Engineer: An arginine sits on a helix in the middle of this site, with acidic and hydrophobic patches around it. The target is bacterial trigger factor, possibly just one domain: MQIIDEEVKKTLEIFKVLELKPAQTKEHVEKLKNVLLMDMVAEAFAEKGQMVENASFTQDDIEDFLTDNYDEAEIAEILSRVSRDVVVEYFSKTLKGASDDVIERVNAILTSKFE

The starting antibody Fv is: VH: QVQLQQSGPGLVKPSGTLSLTCAVSGASMSKGEHFSWVRQSPGRGLEWIGGIHYLEISYYSPSLKSRVTMSVDQPKNQFSLHLTSVTAADTAVYYCARTYRRTTYWGQGTLVTVSS VL: DIQLTQSPSSLSVSVGDRVTITCRASQAFYGYTAWYQQKPGKAPKLLLYAGKFQMSGVPSRFSGSGSGTDFTLTISSLQPEDFATYYCQHWLLRWFFGGGTKVEIK

Backbone model:
């Protein structure tokens, strides 16, 4: 299951639309992936009434937890909310000044089909 | 326990400005919150007017974007709608809504009539 | 950009009937579709999230299904309190509502 990698790709495309020049180095891609993973864990555990402890989770652990506890449509909904919040929180200054056209393009990327 | 209470005038003159405020109780404003305004003309469906993120990043319906602004007042735990140059076509029940995670809470609705 | 076409616009039905309402999206999505119930003079009430999962307190007779662009709300046996207007919604940054389906007593 590569659902997390697809969400990272969407967020990187949003970087491009916002005309931000993130270092597209391996380190920056991994940092973004880690932020998404941690936020997904927090969201998914909260939806099941579970507390997130100070534990290390691999991507496989998180994907196993999601597929064990959620339907595919639920996973897509969780990922969409997490991706939206990551985009809004980390790019808030840029989005505040963005044109309607830019906001529409960001929304279109965020709402694109999850596969 | 989260409740949204709307306030604002129910009568607005043509070419005037419609202004509504939504007060949130039972929760402090926090990261990840989105606030929306939705209206419903008599006998018609729901029409999204726009939304604003907690950090004041706004998203407006294309059909209304030239006339609409929204704002958040974090110290007062409130968010507001302003719609300018109103006509009779803007007569509707206006709802505020607060979305956090998968939960959306709605205000009670405010009928706003645009009339001479 | 996203358009939701909801059908039918109204139904005339009896208590106990099975009700089916469809929503067609202009783009294929997972997890972005919600269903709302609205009674006269009341704010909309969220029934289903992610196209098919009941919010807390929603009776089991309400169910959702669908994939890609086509989504369905089903009321398995209509009760007197279910006469209302139903809306599908896509959400995220921008919200989109279907045109609504009014379920009326026959």
């Amino acid at each position: 299951m590569q659902i997390i990698d697809e969400e990272v790709k969407k967020t990187l495309e949003i970087f491009k639309v916002l005309e931000l020049k993130p270092a597209q180095t391996k380190e920056h891609v991994e940092k973004l992936k880690n932020v998404l993973l941690m936020d997904m864990v927090a969201e998914a555990f909260a939806e099941k009434g579970q507390m997130v402890e100070n534990a290390s989770f691999t991507q496989d652990d998180i994907e196993d937890f999601l597929t064990d506890n959620y339907d595919e449509a639920e996973i897509a909904e969780i990922l969409s909310r997490v991706s939206r919040d990551v985009v809004v929180e980390y790019f808030s200054k840029t989005l505040k000044g963005a044109s309607d056209d830019v906001i529409e393009r960001v929304n279109a990327i965020l709402t694109s089909k999850f596969e | 326990q989260v409740q949204l209470q709307q306030s604002g005038p129910g009568l607005v003159k043509p070419s005037g400005t419609l202004s509504l405020t939504c007060a949130v109780s039972g929760a402090s404003m926090s990261k990840g919150e989105h606030f929306s305004w939705v209206r419903q003309s008599p006998g018609r469906g729901l029409e999204w007017i726009g939304g604003i993120h907690y950090l004041e990043i706004s998203y407006y319906s294309p059909s209304l974007k030239s006339r609409v602004t929204m704002s958040v007042d974090q110290p007062k735990n409130q968010f507001s709608l302003h719609l300018t140059s109103v006509t009779a076509a803007d007569t509707a029940v206006y709802y505020c809504a607060r979305t956090y995670r998968r939960t959306t809470y709605w205000g009670q609705g405010t009928l706003v009539t645009v009339s001479s | 950009d996203i358009q939701l076409t909801q059908s039918p616009s109204s139904l005339s039905v009896s208590v106990g009937d099975r009700v089916t309402i469809t929503c067609r999206a202009s783009q294929a999505f997972y997890g972005y579709t919600a269903w709302y119930q609205q009674k006269p003079g009341k704010a909309p009430k969220l029934l289903l999230y992610a196209g098919k999962f009941q919010m807390s307190g929603v009776p089991s007779r309400f169910s959702g299904s669908g994939s890609g662009t086509d989504f369905t709300l089903t009321i398995s046996s209509l009760q007197p309190e279910d006469f209302a207007t139903y809306y599908c919604q896509h959400w995220l940054l921008r919200w989109f509502f279907g045109g609504g389906t009014k379920v009326e007593i026959k």

Analyst: Every structure and binding outcome here is computed, not measured. That arginine is R84. Binder residues carry HC or LC for the heavy or light chain, numbered sequentially along each, and unprefixed residues are the target's. Initially, CDR-L3 lies against R84, N107 and L110, CDR-H2 covers V88, L95 and I103, and CDR-H3 arginines pair with E43 and E47.

Engineer: What happens with HC I57→N plus LC F29→Y, F53→P and L92→V?

Analyst: Predicted affinity is much lower, with no reliable placement of the antibody. HC I57 originally touches L95, LC F29 meets T111, LC F53 meets D71 and E74, and LC L92 lies among S80, R84, L110 and T111. Lost nonpolar coverage may contribute, but no single mutation can be blamed.

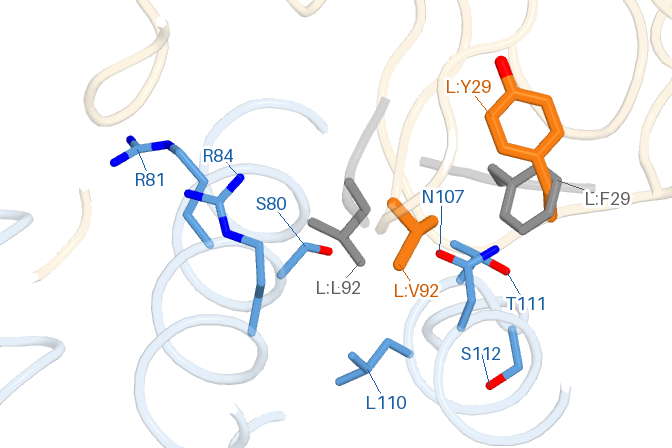
LC L92→V and F29→Y, overlaid on the earlier pose near R84, L110 and T111, with old side chains gray, new ones orange and target residues blue. These views use one predicted model apiece and draw its polar contacts as dashes; the text follows the consensus of the predictions, so the two can differ.

Engineer: And HC H53→Y and R102→S with LC G31→I and L92→A?

Analyst: Again predicted affinity is far lower, and the pose is uncertain. The additions enlarge side chains beside V88 and A73. Serine cannot keep the salt bridge from HC R102 to E47, and alanine fills less space than LC L92, either of which could be costly.

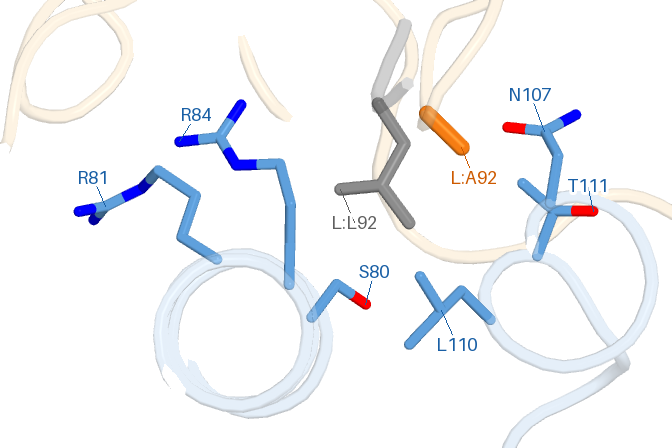
LC L92→A, overlaid on the earlier pose near S80, R84 and L110.

Engineer: What about HC I57→V alone, in CDR-H2?

Analyst: Predicted affinity is higher, making this the best design so far. Valine keeps S92 and L95, leaves K96 and reaches V88, while LC L92 gains R81. The shorter hydrophobic side chain may let the loop sit more comfortably against the helix.

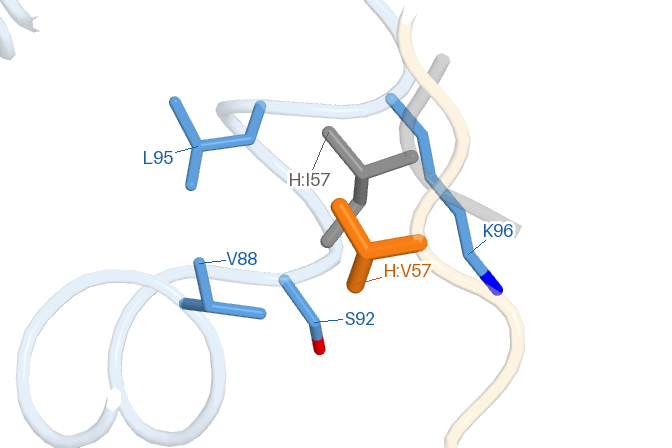
HC I57→V beside V88, S92, L95 and K96.

Engineer: On that background, HC Y59→F and LC F53→H?

Analyst: The pair gives higher predicted affinity and is carried forward. HC Y59 has no steady contact at this stage, whereas phenylalanine rests against I103. In CDR-L2, histidine stays beside D71 and E74 and adds a hydrogen bond to D71. Each suits its neighbours chemically, though their contributions cannot be separated.

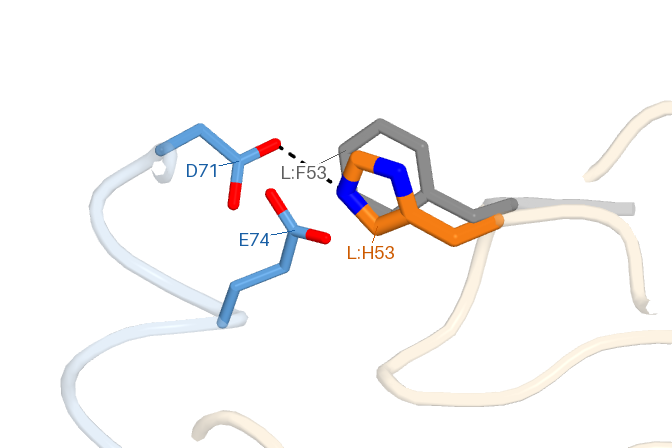
LC F53→H beside D71 and E74.

Engineer: How do HC F59→L and LC Y49→N fare?

Analyst: They leave predicted affinity lower. Leucine still touches I103, but the shorter asparagine loses the hydrogen bond that framework LC Y49 makes to E74. That loss, or the missing ring against I103, may be responsible.

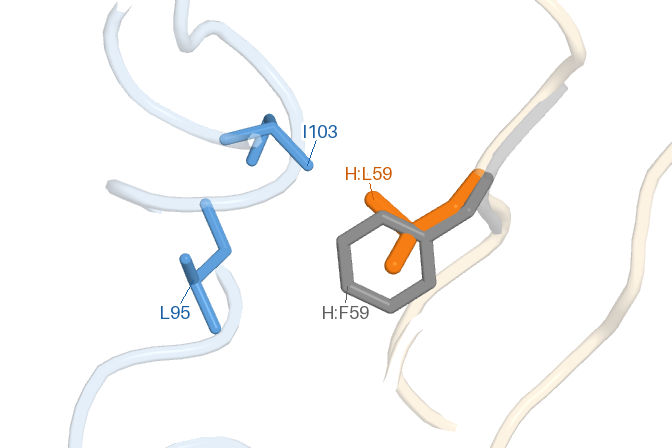
HC F59→L near L95 and I103.

Engineer: Take HC V57→Y with LC G31→I, H90→Q and L93→Y.

Analyst: Predicted affinity is much lower, and no dependable complex emerges. Tyrosines replace HC V57, against V88 and S92, and LC L93, among R84, V106, N107 and L110. Crowding is plausible, though the changes beside A73 and T111 could matter too.

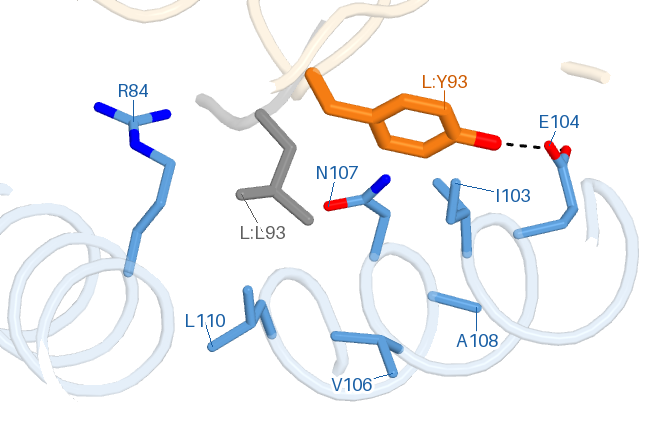
LC L93→Y near R84, V106, N107 and L110.

Engineer: What of HC Y54→L, F59→L and R102→W with LC L93→G?

Analyst: This variant's predicted affinity is far lower, with its binding mode unresolved. It removes rings beside E89 and I103, the charge that pairs with E47, and the leucine against V106 and L110. Any of these could hurt.

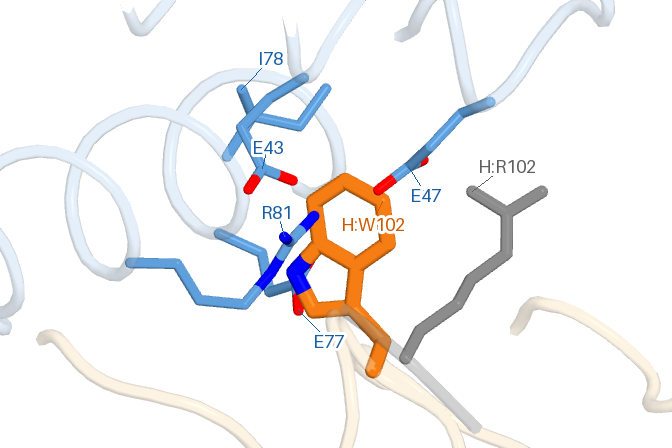
HC R102→W, overlaid on the earlier pose near E43, E47 and E77.

Engineer: And within CDR-L1, LC F29→R and Y32→F?

Analyst: Together they make predicted affinity much lower, leaving no trustworthy pose. Both original rings touch T111. One becomes charged, and the other loses the hydroxyl that bonds to S80 in the starting design. Which matters more is unclear.

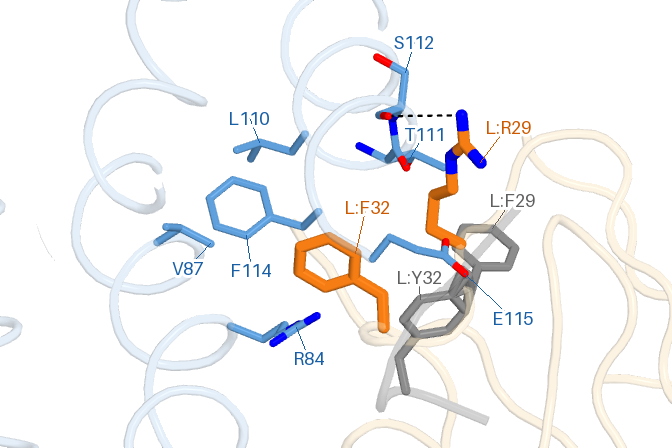
LC Y32→F and F29→R near R84, L110 and T111.

Engineer: Consider LC A50→T, W91→V, L92→M and L93→N.

Analyst: Predicted affinity is far lower here too, and the model cannot settle on a placement. Threonine adds bulk beside A73 and E74, valine removes the ring against R81, and both leucines beside L110 change. Disrupting CDR-L3's nonpolar surface is a reasonable suspect.

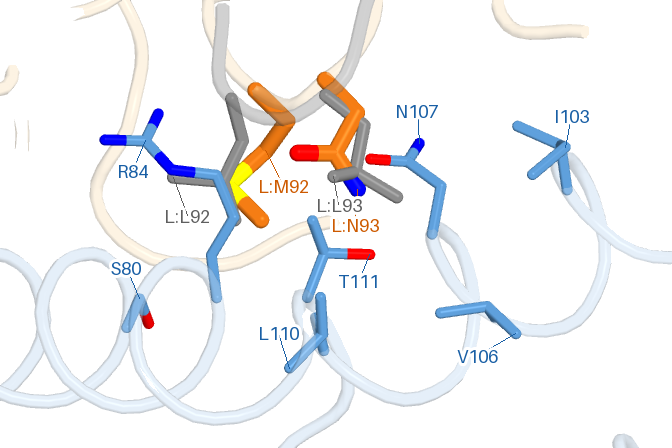
LC L92→M and L93→N near R84, N107 and L110.

Engineer: What does LC L93→F do by itself?

Analyst: Predicted affinity is lower, and the pose shifts. Phenylalanine keeps V106 and L110 and reaches F91, S92 and L95, but gives up R84 and the backbone hydrogen bond to N107. HC K31 also loses salt bridges to D39 and E89. Leucine's shape seems to matter beyond its hydrophobicity.

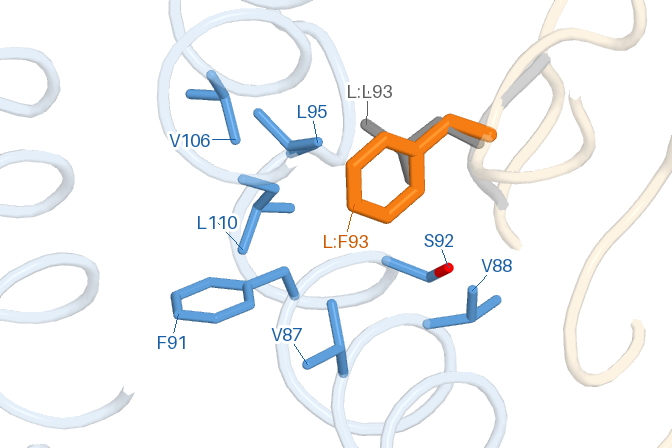
LC L93→F near F91, L95, V106 and L110, with the old binder overlaid on the new pose.

Engineer: How about HC G32→R and H53→Y with LC G31→I and R94→L?

Analyst: With these, predicted affinity is higher, and this becomes the best design so far. LC L94 trades arginine's salt bridge with D100 for contact with E104 and N107, keeping I103 and hydrogen bonding to N107 through its backbone. HC Y53 covers V88 as well as R84, and LC I31 meets A73 and A76, which glycine only grazes. HC R32 finds no stable partner.

Better nonpolar coverage may explain the gain, but no mutation is isolated. HC H53→Y and LC G31→I also appear in earlier variants that fare poorly, so a group's result says little about each member.

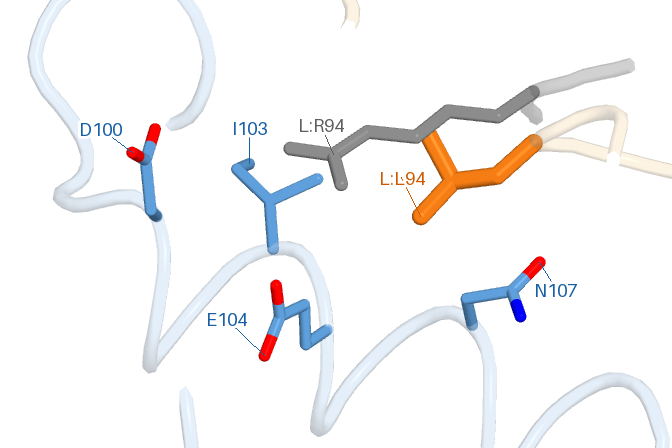
LC R94→L near D100, I103, E104 and N107.

Engineer: And LC Q27→G, in CDR-L1?

Analyst: Predicted affinity is essentially unchanged, so glutamine stays. It only brushes A108, and glycine makes no lasting contact, suggesting a peripheral position.

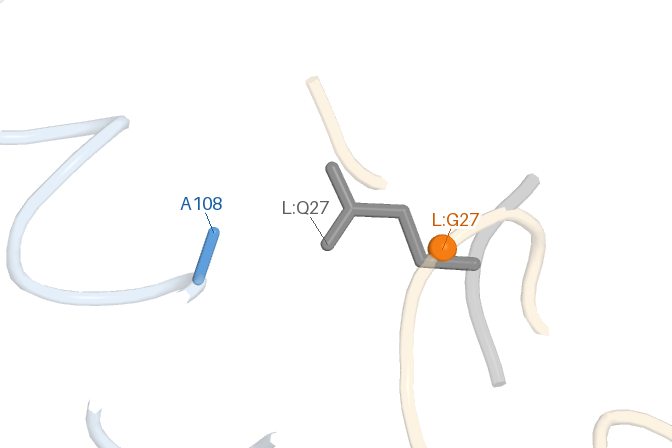
LC Q27→G near A108.

Engineer: What follows from HC Y54→W and F59→Y with LC L94→Q and F96→Y?

Analyst: Much lower predicted affinity. HC W54 moves from E89 to D85 and V88, while HC Y59 keeps L95 and I103. LC Q94 retains I103 and the N107 backbone bond but loses other close contact, and LC Y96 stays marginal. Extra polarity near I103 may hurt, though the contacts do not explain so large a drop.

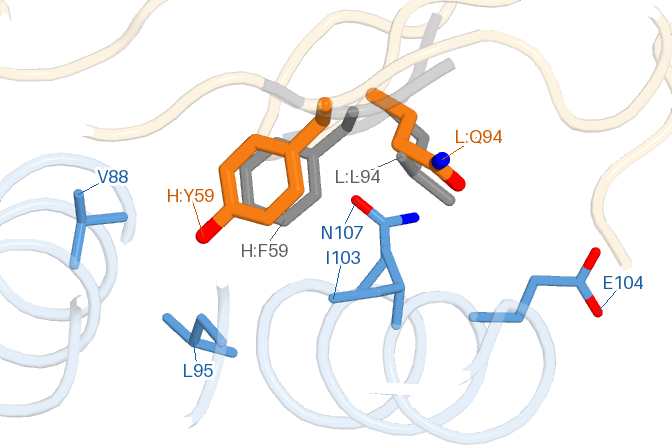
LC L94→Q and HC F59→Y near L95, I103 and N107.

Engineer: Now HC Y53→Q and F59→A with LC I31→F and Y49→F?

Analyst: For this set, predicted affinity is lower. HC Q53 adds a hydrogen bond to R84, LC F31 extends to E72, and LC F49 meets E77. However, HC A59 loses L95 and scarcely reaches I103, while LC L92 loses its backbone bond to R84. Those losses may outweigh the additions.

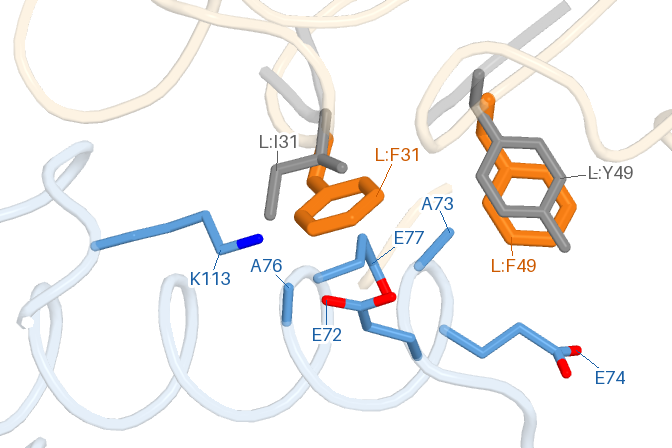
LC I31→F and Y49→F near E72, A73, A76 and E77.

Engineer: What about LC L94→P and F96→E, in CDR-L3?

Analyst: Predicted affinity ends up far lower. Proline loses I103, E104 and the backbone bond to N107, possibly because it has no amide hydrogen to donate. Glutamate loses phenylalanine's faint contact with N107 and adds negative charge to a loop near E104, which may also be unfavorable.

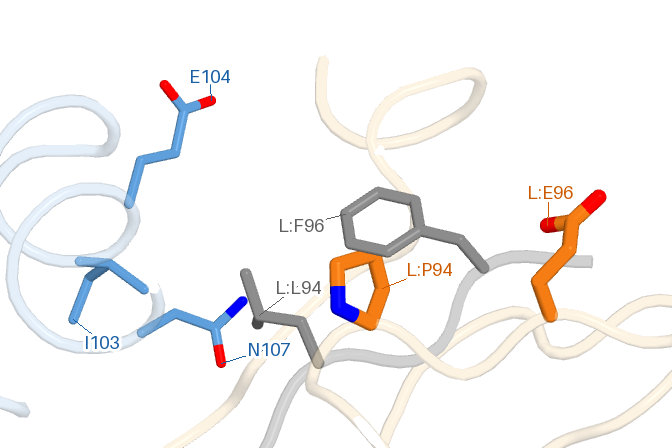
LC L94→P and F96→E near I103, E104 and N107.

Engineer: And HC E56→Y, in CDR-H2?

Analyst: Predicted affinity stays about level, so the mutation is not kept. Tyrosine exchanges the salt bridge with K96 for contact with V88 and E89, while HC K31 pairs with E89. The gains and losses may cancel.

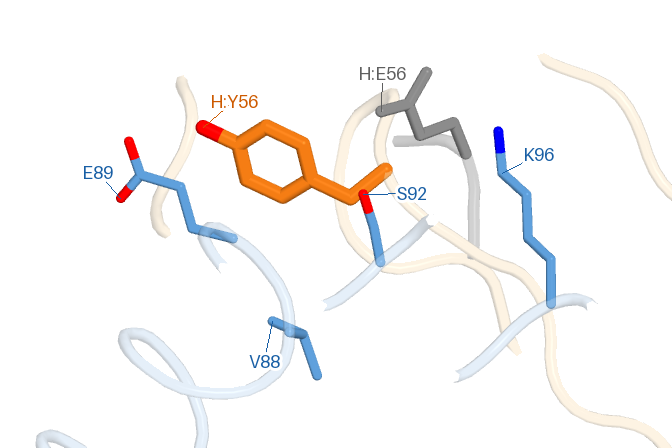
HC E56→Y near V88, E89 and K96.

Engineer: Which design is best overall?

Analyst: The one carrying HC G32→R, H53→Y, I57→V and Y59→F with LC G31→I, F53→H and R94→L. Its predicted affinity is far higher than at the start, with moderate confidence in the modelled interface. Its sequence is: VH: QVQLQQSGPGLVKPSGTLSLTCAVSGASMSKREHFSWVRQSPGRGLEWIGGIYYLEVSFYSPSLKSRVTMSVDQPKNQFSLHLTSVTAADTAVYYCARTYRRTTYWGQGTLVTVSS VL: DIQLTQSPSSLSVSVGDRVTITCRASQAFYIYTAWYQQKPGKAPKLLLYAGKHQMSGVPSRFSGSGSGTDFTLTISSLQPEDFATYYCQHWLLLWFFGGGTKVEIK

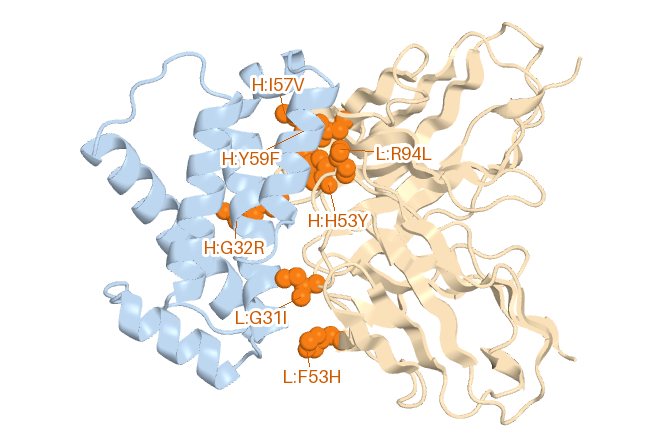
The whole final complex, with the target pale blue, the binder pale orange and side chains that differ from the start as orange spheres.

Engineer: So what does this target want from a binder?

Analyst: The predictions favor a nonpolar centre with polar partners around it. Leucines at LC 92, 93 and 94 cover R84, L110 and I103, with backbone bonds to R84 and N107, while LC W91 lies against R81. Compact HC V57 and aromatic HC Y53 and F59 cover V88, L95 and I103, and LC I31 covers A73 and A76. Around them, LC Y32 bonds to S80, LC H53 bonds to D71, and HC R101, R102 and K65 pair with E43, E47 and D100.

Single mutations support valine over isoleucine at HC 57 and leucine over phenylalanine at LC 93, and suggest some freedom at LC 27 and HC 56. Less certainly, since these mutations come in groups, the predictions favor avoiding shorter or polar replacements for the CDR-L3 leucines, proline at LC 94, loss of the ring at HC 59, and loss of the charge at HC 102.